Biochemist: The target is a lysophospholipid acyltransferase family protein from Azospirillum, possibly just one domain of it, and the binder is a nanobody. Both are numbered sequentially along the chains shown.

Target sequence: MTTLFRILRLAVVQPLARMAGRLEVHGRHHLPPDGGCIVACNHTGWVDPLWLGLAVGGDRVHFLAKRELFAPAPVGALLRRCHVVPIDRQRPGADSLRACRRLLAEGKVLLLFPGGTRSTGAVAFKRGAATLAAMAGVPIVPARYSGPAGLSAAHLLRRPAVRVVFGPPIAPAPAAGRDDDGRRAVRAVTDRLAAAVDALAEG

Starting nanobody sequence: EVQLVESGGGLVQAGGSLRLSCVASGITISSHYMAWYRQPPGNERDWVATIYGSSTYYADSVKGRFTVSRDNAKNTLYLQMNSLEPEDTATYYCWDYKHRIWGQGTLVTVSS

A model of the two together, with the target as the first chain:
């Protein structure tokens, strides 16, 4: 269940991260302690989920990764124990959305990167976050990551500053039908989320 | 049925005070993570204040003027608003994160 995730977080990830950087977390009070939420963050590199997971803290945070990474059985089992949820690249299928919705209903925190450093999923994740929030009835907490894009041995010497800022939760769009009003509500939340993440850059 | 009902809004002159109430029914809100939001005319909902246990947090624009509190015996969340400014004009909503519910809102109008 979450025992391996807790052990890895406390015994491996957290000590190594503290050796490789100085984590500053601001606005952590914007993260509801229960009831589930989506954390939506800008994306700069490979290590963003690592630092964001540490900034969220505890055992509630869950991540998305490509389904192909789960194909070798031992790797797939490890990823699931690390709270990584597989997503289908061709389309986020009903199964992926249902799994995310269930996690949110269980009070978990789902970490999303609507803009992505790779850009290939940027538009989909922007609207996907607002859509999923509306479906699950949970807020979206905007977040900003400022720090290195990757890990290097030089970080053990320099210990660069790593800053994670959480902003006030954005209310989900009302559960909307398939009409234009529902689509407009999701778009409005998506636009507000994008603006909120950008505004956290200096705040 | 589970619901939150805000009250206490109204028209007040700049510099005045109001106390908003949010009464919960169908649930017990003691120690819940709850918040006040406000929606100015023609704008989106903005965060105002959060309460969790004994901890309170405020948006910079209201810090020092507004106080959030909770009376567990009455199952009620309060927002004391002092030194009101015309910019505080908005519909105010309370929110219970655990049950994912909002109140219907109460309008506050601050005239200059």
């Amino acid at each position: 269940m979450t025992t391996l995730f807790r052990i890895l977080r406390l015994a491996v990830v957290q000590p190594l991260a503290r050796m490789a950087g100085r984590l500053e977390v601001h606005g952590r009070h914007h993260l509801p302690p229960d009831g589930g939420c989506i954390v939506a963050c800008n994306h700069t590199g490979w290590v963003d989920p690592l630092w964001l997971g540490l900034a969220v803290g505890g055992d509630r945070v869950h991540f998305l990764a490509k389904r192909e990474l789960f194909a070798p059985a031992p790797v797939g089992a490890l990823l699931r124990r690390c709270h990584v949820v597989p997503i289908d690249r061709q389309r986020p299928g009903a199964d992926s959305l249902r799994a995310c919705r269930r996690l949110l209903a269980e009070g978990k925190v789902l970490l999303l990167f609507p803009g992505g450093t790779r850009s290939t999923g940027a538009v989909a994740f922007k609207r996907g976050a607002a859509t999923l929030a509306a479906m699950a009835g949970v807020p979206i907490v905007p977040a900003r990551y400022s720090g290195p894009a990757g890990l290097s041995a030089a970080h053990l010497l320099r210990r660069p500053a790593v800053r994670v800022v959480f902003g006030p939760p954005i209310a989900p769009a009302p559960a909307a039908g398939r009409d234009d009003d529902g689509r407009r509500a999701v778009r409005a939340v998506t636009d507000r989320l994008a603006a909120a993440v950008d505004a956290l850059a200096e705040g | 049925e589970v619901q939150l009902v805000e009250s206490g809004g109204g028209l007040v002159q700049a510099g005045g005070s109001l106390r908003l109430s949010c009464v919960a029914s169908g649930i017990t809100i003691s120690s819940h993570y709850m918040a006040w939001y406000r929606q100015p005319p023609g704008n989106e909902r903005d965060w105002v204040a959060t309460i969790y246990g004994s901890s309170t947090y405020y948006a910079d624009s209201v810090k020092g003027r507004f106080t959030v509190s909770r009376d567990n015996a009455k199952n009620t969340l309060y927002l004391q608003m002092n030194s009101l400014e015309p910019e505080d004009t908005a519909t105010y909503y309370c929110w219970d994160y655990k049950h994912r519910i909002w109140g219907q809102g109460t309008l506050v109008t601050v005239s200059s």

Structural biologist: All structures and binding effects discussed here are computed predictions; none has been measured.

Biochemist: Trial 1 makes the mutation Y33T in CDR1 of the starting design. What happens?

Structural biologist: Predicted affinity is higher, so Thr33 is carried forward. Tyr33 had a side-chain hydrogen bond to the backbone of the target's His29 and packed against its Pro32 and Pro33. Thr33 keeps only the Pro33 packing, but hydrogen-bonds to the target's Asp34 through both its backbone and its side chain. Elsewhere, binder Trp47 gains the target's Pro169, while Tyr37 loses its hydrogen bond there and Trp95 loses Pro139. With gains and losses this mixed, the contacts don't clearly explain the improvement.

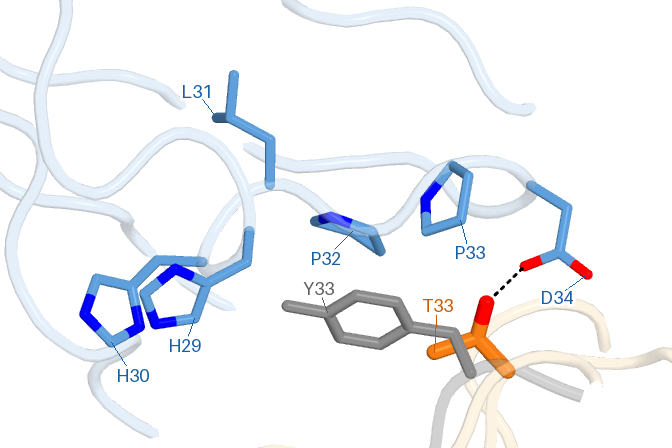
Close-up of Y33T, with the old side chain in gray, the new one in orange and target residues His29 to Asp34 in blue. These views use one predicted model apiece and draw its polar contacts as dashes; only those that persist from model to model count as bonds in the text.

Biochemist: Trial 2 pairs H32N in CDR1 with R100K in CDR3, on the design carrying Thr33. Does the pair help?

Structural biologist: No, the modelled interface deteriorates, and the working design stays as it was. Arg100 had packed on the target's Ala105 and Gly137 and hydrogen-bonded to the backbone of Ala136. Lys100 makes only slight contact with Ala134 and Met135, in a different pose. His32 had little contact with Asp34 to begin with, and Asn32 has none that lasts. Lysine keeps the positive charge, so charge alone probably doesn't account for what Arg100 does, though the paired mutation and the changed pose blur the comparison.

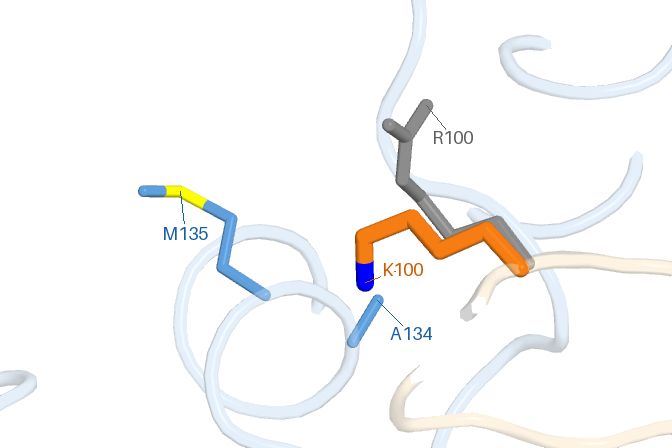
Close-up of R100K, with the old binder laid onto the new pose, beside target residues Ala134 and Met135.

Biochemist: Trial 3 tests R100N alone. Can a shorter, uncharged side chain serve there?

Structural biologist: Not in this setting: the variant is far less likely to bind, by the model, and Arg100 stays. Asn100 still packs on the target's Gly137 but loses Ala105 and the hydrogen bond to the backbone of Ala136. Thr33 also loses its Pro33 packing and its backbone hydrogen bond to Asp34. Trp95 picks up Pro139 as Tyr97 gives it up. Asparagine is probably too short to replace arginine's reach in this arrangement.

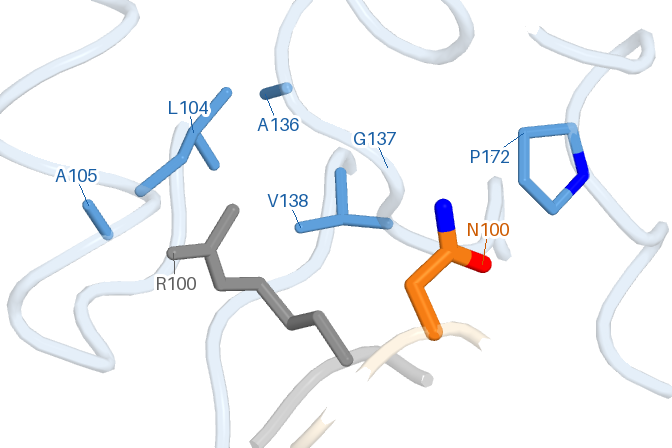
Close-up of R100N, with target residues including Ala105, Ala136, Gly137 and Pro172.

Biochemist: Trial 4 puts serine at the same position, R100S. How does that compare with Arg100?

Structural biologist: It is expected to reduce affinity, so the working design again keeps Arg100. Ser100 packs on the target's Gly137 and its side chain hydrogen-bonds to that residue's backbone, but the contacts with Ala105 and Ala136 are gone. The likely cost is size: one new hydrogen bond doesn't seem to make up for the lost reach.

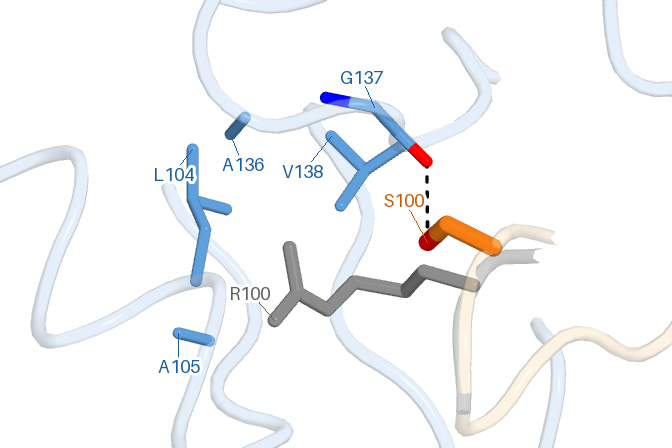
Close-up of R100S, with target residues including Ala105, Ala136 and Gly137.

Biochemist: Trial 5 moves to CDR2 with Y52V. Would a small greasy side chain do?

Structural biologist: Predicted affinity is much lower, and Tyr52 is kept. In the working design Tyr52 packs on the target's Pro33. For the valine variant the model settles on no reliable placement, so its contacts can't be read. A plausible reason is the loss of the broad aromatic face that tyrosine lays against proline.

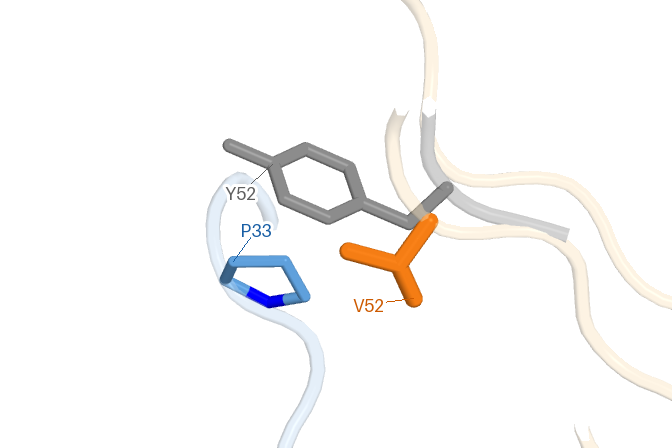
Close-up of Y52V, with the variant laid onto the earlier design's pose, beside target residue Pro33.

Biochemist: Trial 6 combines Y57N in CDR2 with Y97V in CDR3. What do two smaller side chains do?

Structural biologist: Together they are expected to enhance affinity, and both join the working design. Asn57 still packs on the target's His29, as Tyr57 did. Val97 keeps Pro32 but gives up Pro139. Around them, binder Tyr52 gains contact with Asp34, and Trp95 gains Val138 and Pro139. Trimming bulk may let these neighboring aromatics settle closer, but the trial can't say which mutation matters more.

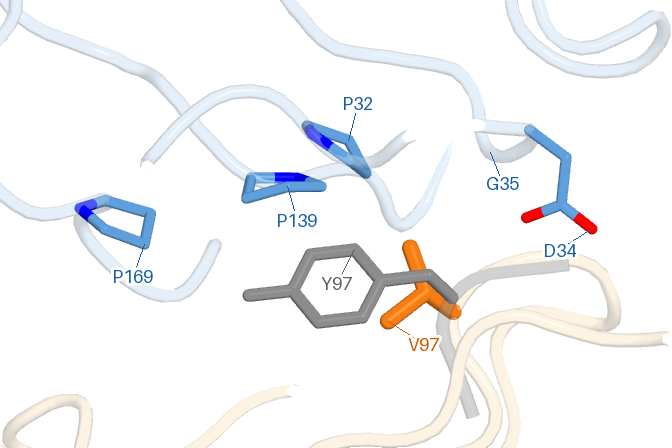
Close-up of Y97V, with target residues including Pro32, Asp34, Pro139 and Pro169.

Biochemist: Trial 7 brings tyrosine back with T33Y and adds R100N, a mutation already tried with Thr33. Is the pair any different?

Structural biologist: Yes, the modelled interface improves, and Tyr33 and Asn100 are both carried forward. The side chain of Tyr33 hydrogen-bonds to the backbone of the target's His29 and His30 and packs on Pro32 and Pro33, replacing threonine's contacts with Pro33 and Asp34. Asn100 leaves arginine's old site and packs on Pro172. The pose shifts: Tyr37 regains its hydrogen bond to the backbone of Pro169, and Trp47 gains His29 and Pro168, while Asp46 loses its salt bridge with Arg192. The shift probably gives Asn100 a different role from the one it had in trial 3, though the pair can't be separated.

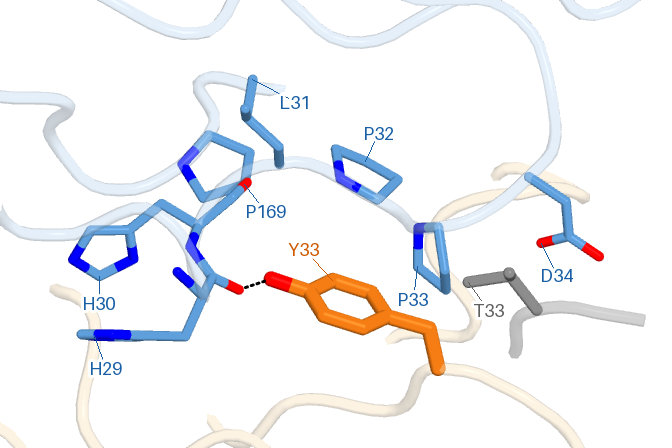
Close-up of T33Y, with target residues including His29, His30, Pro32, Pro33 and Asp34.

Biochemist: Trial 8 joins Y33M in CDR1 to N57T in CDR2. Can methionine stand in for the tyrosine?

Structural biologist: It seems not; predicted affinity is much lower, and neither mutation is kept. Met33 packs on the target's His30, Pro32 and Pro33, but Tyr33's hydrogen bonds to the backbone of His29 and His30 disappear. Thr57 still packs on His29, while Trp47 loses that residue. Methionine offers greasy bulk without a hydroxyl, which may be part of the problem.

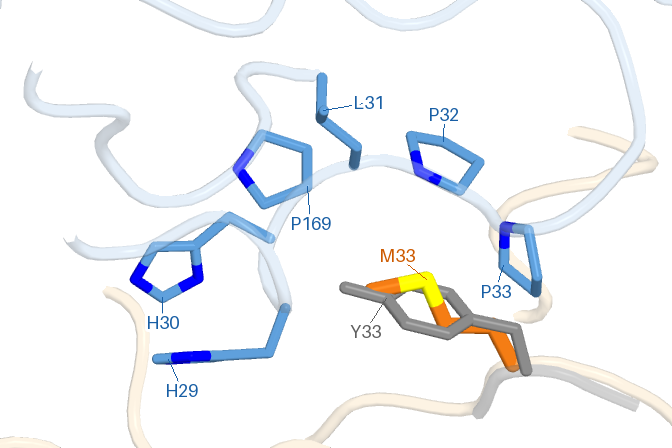
Close-up of Y33M, with target residues including His29, His30, Pro32 and Pro33.

Biochemist: Trial 9 swaps two tyrosines for histidine, Y33H and Y52H. Both stay aromatic, so is that enough?

Structural biologist: By the model, this double mutant is much less likely to bind, and both tyrosines remain. His33 still packs on the target's Pro32 and Pro33, and His52 on Pro33, but the hydrogen bonds from position 33 to the backbone of His29 and His30 are lost. Lys98 also stops packing on Asp34. Histidine's smaller ring may be a poor substitute, though the two positions can't be judged apart.

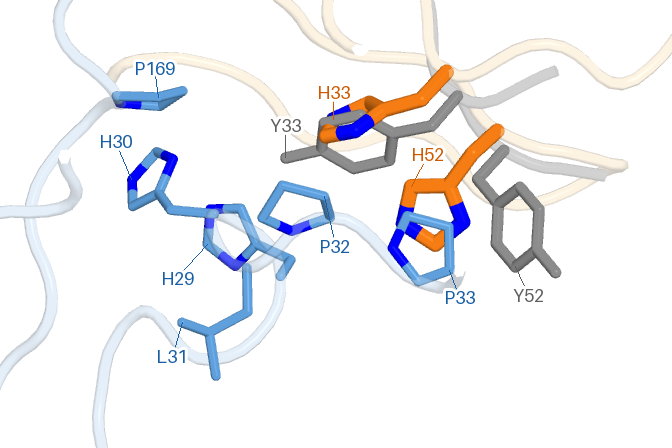
Close-up of Y33H and Y52H, with target residues including His29, His30, Pro32 and Pro33.

Biochemist: Trial 10 tries Y33N with K98I, the second in CDR3. What becomes of the interface?

Structural biologist: It deteriorates badly in the model, and the working design is unchanged. Tyr33 brings its hydrogen bonds and proline packing, and Lys98 forms a salt bridge with the target's Asp34 while packing on Asp34 and Gly35. The double mutant has no dependable predicted placement. Isoleucine can't pair with an acidic residue, which probably contributes, but Y33N could be just as much to blame.

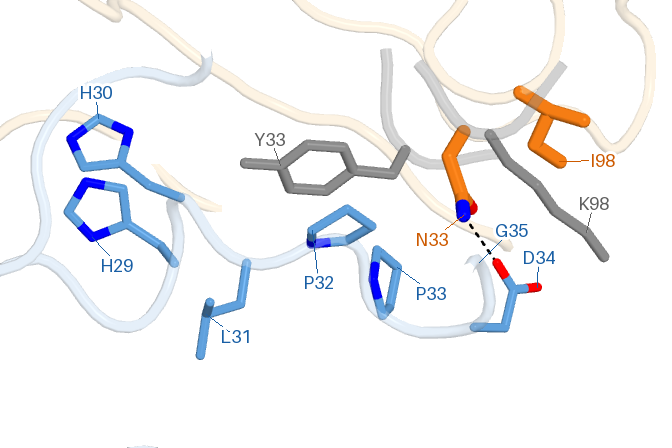
Close-up of Y33N and K98I, with target residues including His29, Pro32, Pro33, Asp34 and Gly35.

Biochemist: Trial 11 restores a tyrosine with V97Y and adds T50M in CDR2. Does the larger pair find room?

Structural biologist: Affinity is expected to fall sharply, so Thr50 and Val97 stay. Val97 packs on the target's Pro32 and Pro139, whereas Thr50 has no lasting target contact. The model can't place the variant with any certainty. Added bulk may be hard to fit here, but the trial doesn't show which residue causes the trouble.

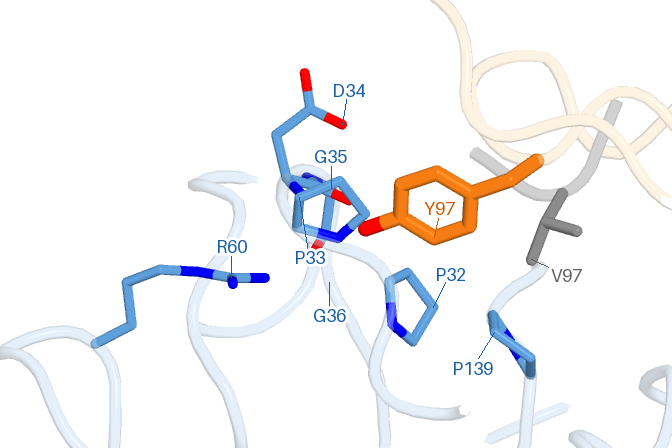
Close-up of V97Y, with the variant laid onto the earlier design's pose, beside target residues including Pro32, Asp34 and Pro139.

Biochemist: Trial 12 makes Y33V on its own. What does that isolate?

Structural biologist: A large loss in predicted affinity, this time from position 33 alone; Tyr33 is retained. Valine has neither the ring to cover the target's Pro32 and Pro33 nor a polar group to reach the backbone of His29 and His30. That probably explains the drop, although the variant's own pose is too uncertain to interpret.

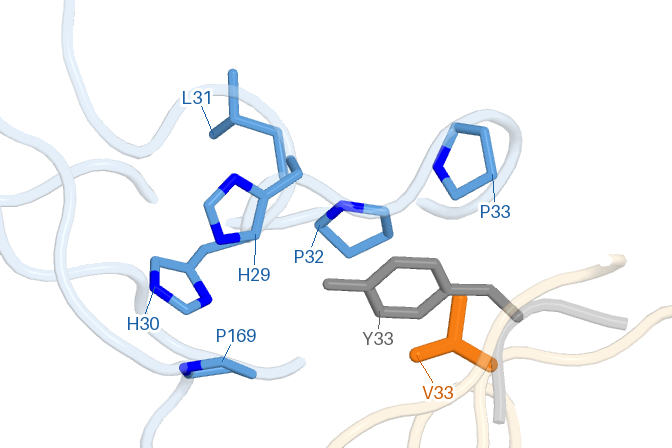
Close-up of Y33V, with target residues including His29, His30, Pro32 and Pro33.

Biochemist: Trial 13 is N100D, nearly the same size but negatively charged. Does the charge matter?

Structural biologist: It appears to: the model makes this variant far less likely to bind, and Asn100 stays. Asn100 packs on the target's Pro172, while the aspartate version yields no trustworthy pose. Because the two side chains are so alike in size, the added charge is the likely culprit.

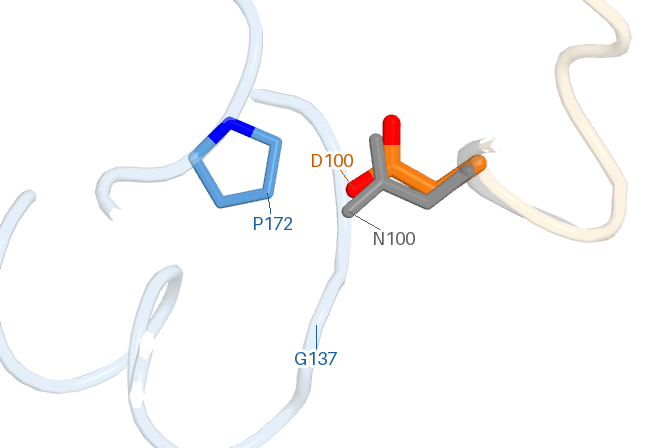
Close-up of N100D, with the variant laid onto the earlier design's pose, beside target residues Gly137 and Pro172.

Biochemist: Trial 14 pairs Y52D in CDR2 with N100S in CDR3. How does the working design take it?

Structural biologist: Poorly; the predicted interface is much weaker, and both mutations are dropped. Asp52 still packs on the target's Pro33, as Tyr52 did, and Ser100 only grazes Gly137 and Pro172. Aspartate swaps an aromatic ring for a small charged group, a likely handicap against proline, but the shares of the two mutations are unknown.

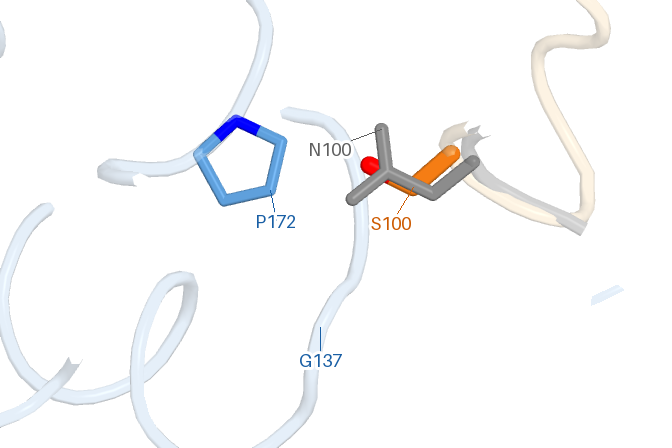
Close-up of N100S, with target residues Gly137 and Pro172.

Biochemist: Trial 15 pairs Y33W with K98R. One keeps a large aromatic, the other a positive charge. Is that conservative enough?

Structural biologist: No, predicted affinity drops steeply, and Tyr33 and Lys98 stay. Trp33 packs on the target's His30, Pro32, Pro33 and Pro169 but lacks tyrosine's hydrogen bonds to the backbone of His29 and His30. Arg98 keeps the salt bridge with Asp34 yet loses the packing on Asp34 and Gly35. Lost hydrogen bonding at position 33 may weigh more than the added packing, with K98R as a possible second cause.

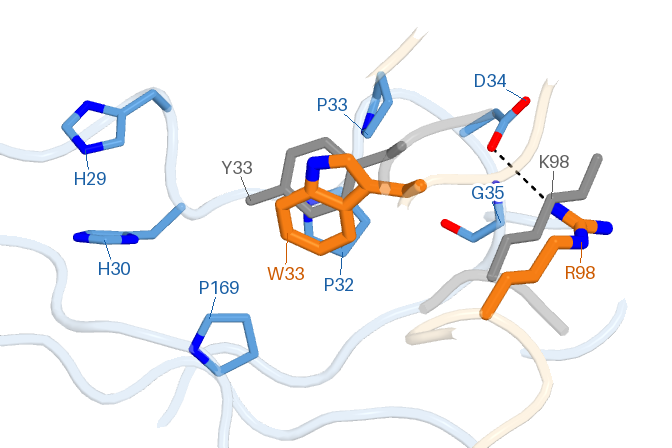
Close-up of Y33W and K98R, with target residues including His29, His30, Pro32, Pro33 and Asp34.

Biochemist: So which design stands best overall?

Structural biologist: The one from trial 7, whose predicted affinity is far higher than the starting design's. It differs from the start by Y57N, Y97V and R100N, with Tyr33 back in place.

Final nanobody sequence: EVQLVESGGGLVQAGGSLRLSCVASGITISSHYMAWYRQPPGNERDWVATIYGSSTNYADSVKGRFTVSRDNAKNTLYLQMNSLEPEDTATYYCWDVKHNIWGQGTLVTVSS

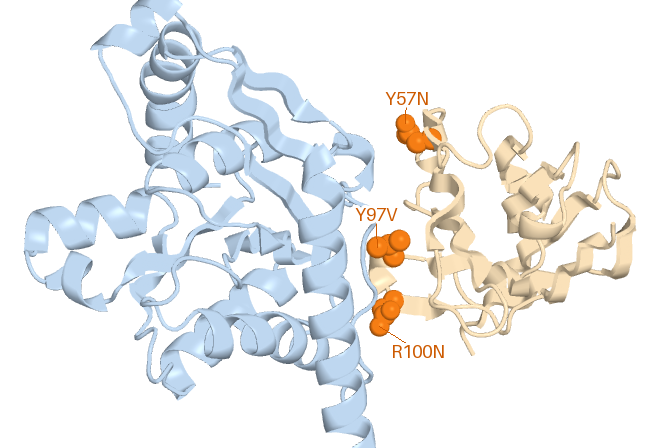
The whole final complex, with the target in pale blue, the binder in pale orange and the side chains that differ from the start as orange spheres.

Biochemist: What does this target want from a binder?

Structural biologist: The predictions favor aromatic side chains over its proline-rich loops, with polar groups at chosen points. Position 33 favors tyrosine, which can both pack on the target's Pro32 and Pro33 and hydrogen-bond to the backbone of His29 and His30. Valine alone is costly there, and Met, His, Asn and Trp all fail in pairs. Threonine did better in the starting setting, so that preference depends on context.

Position 52 also favors tyrosine against Pro33; valine alone is heavily penalized. At 57 and 97, the smaller Asn and Val are favored as a pair, with their separate shares unknown. Position 98 seems to suit lysine, facing the target's Asp34, but its replacements were tested only alongside changes at 33.

Position 100 depends on the pose: arginine beats asparagine and serine beside Thr33, while asparagine suits the final arrangement, where a negative charge should be avoided. Binder Tyr37, Glu44, Trp47, Trp95 and Trp102 complete the modelled interface, touching Arg192 and the loops around Pro139 and Pro169. None of them was mutated, so keeping them is a sensible default, not a tested rule.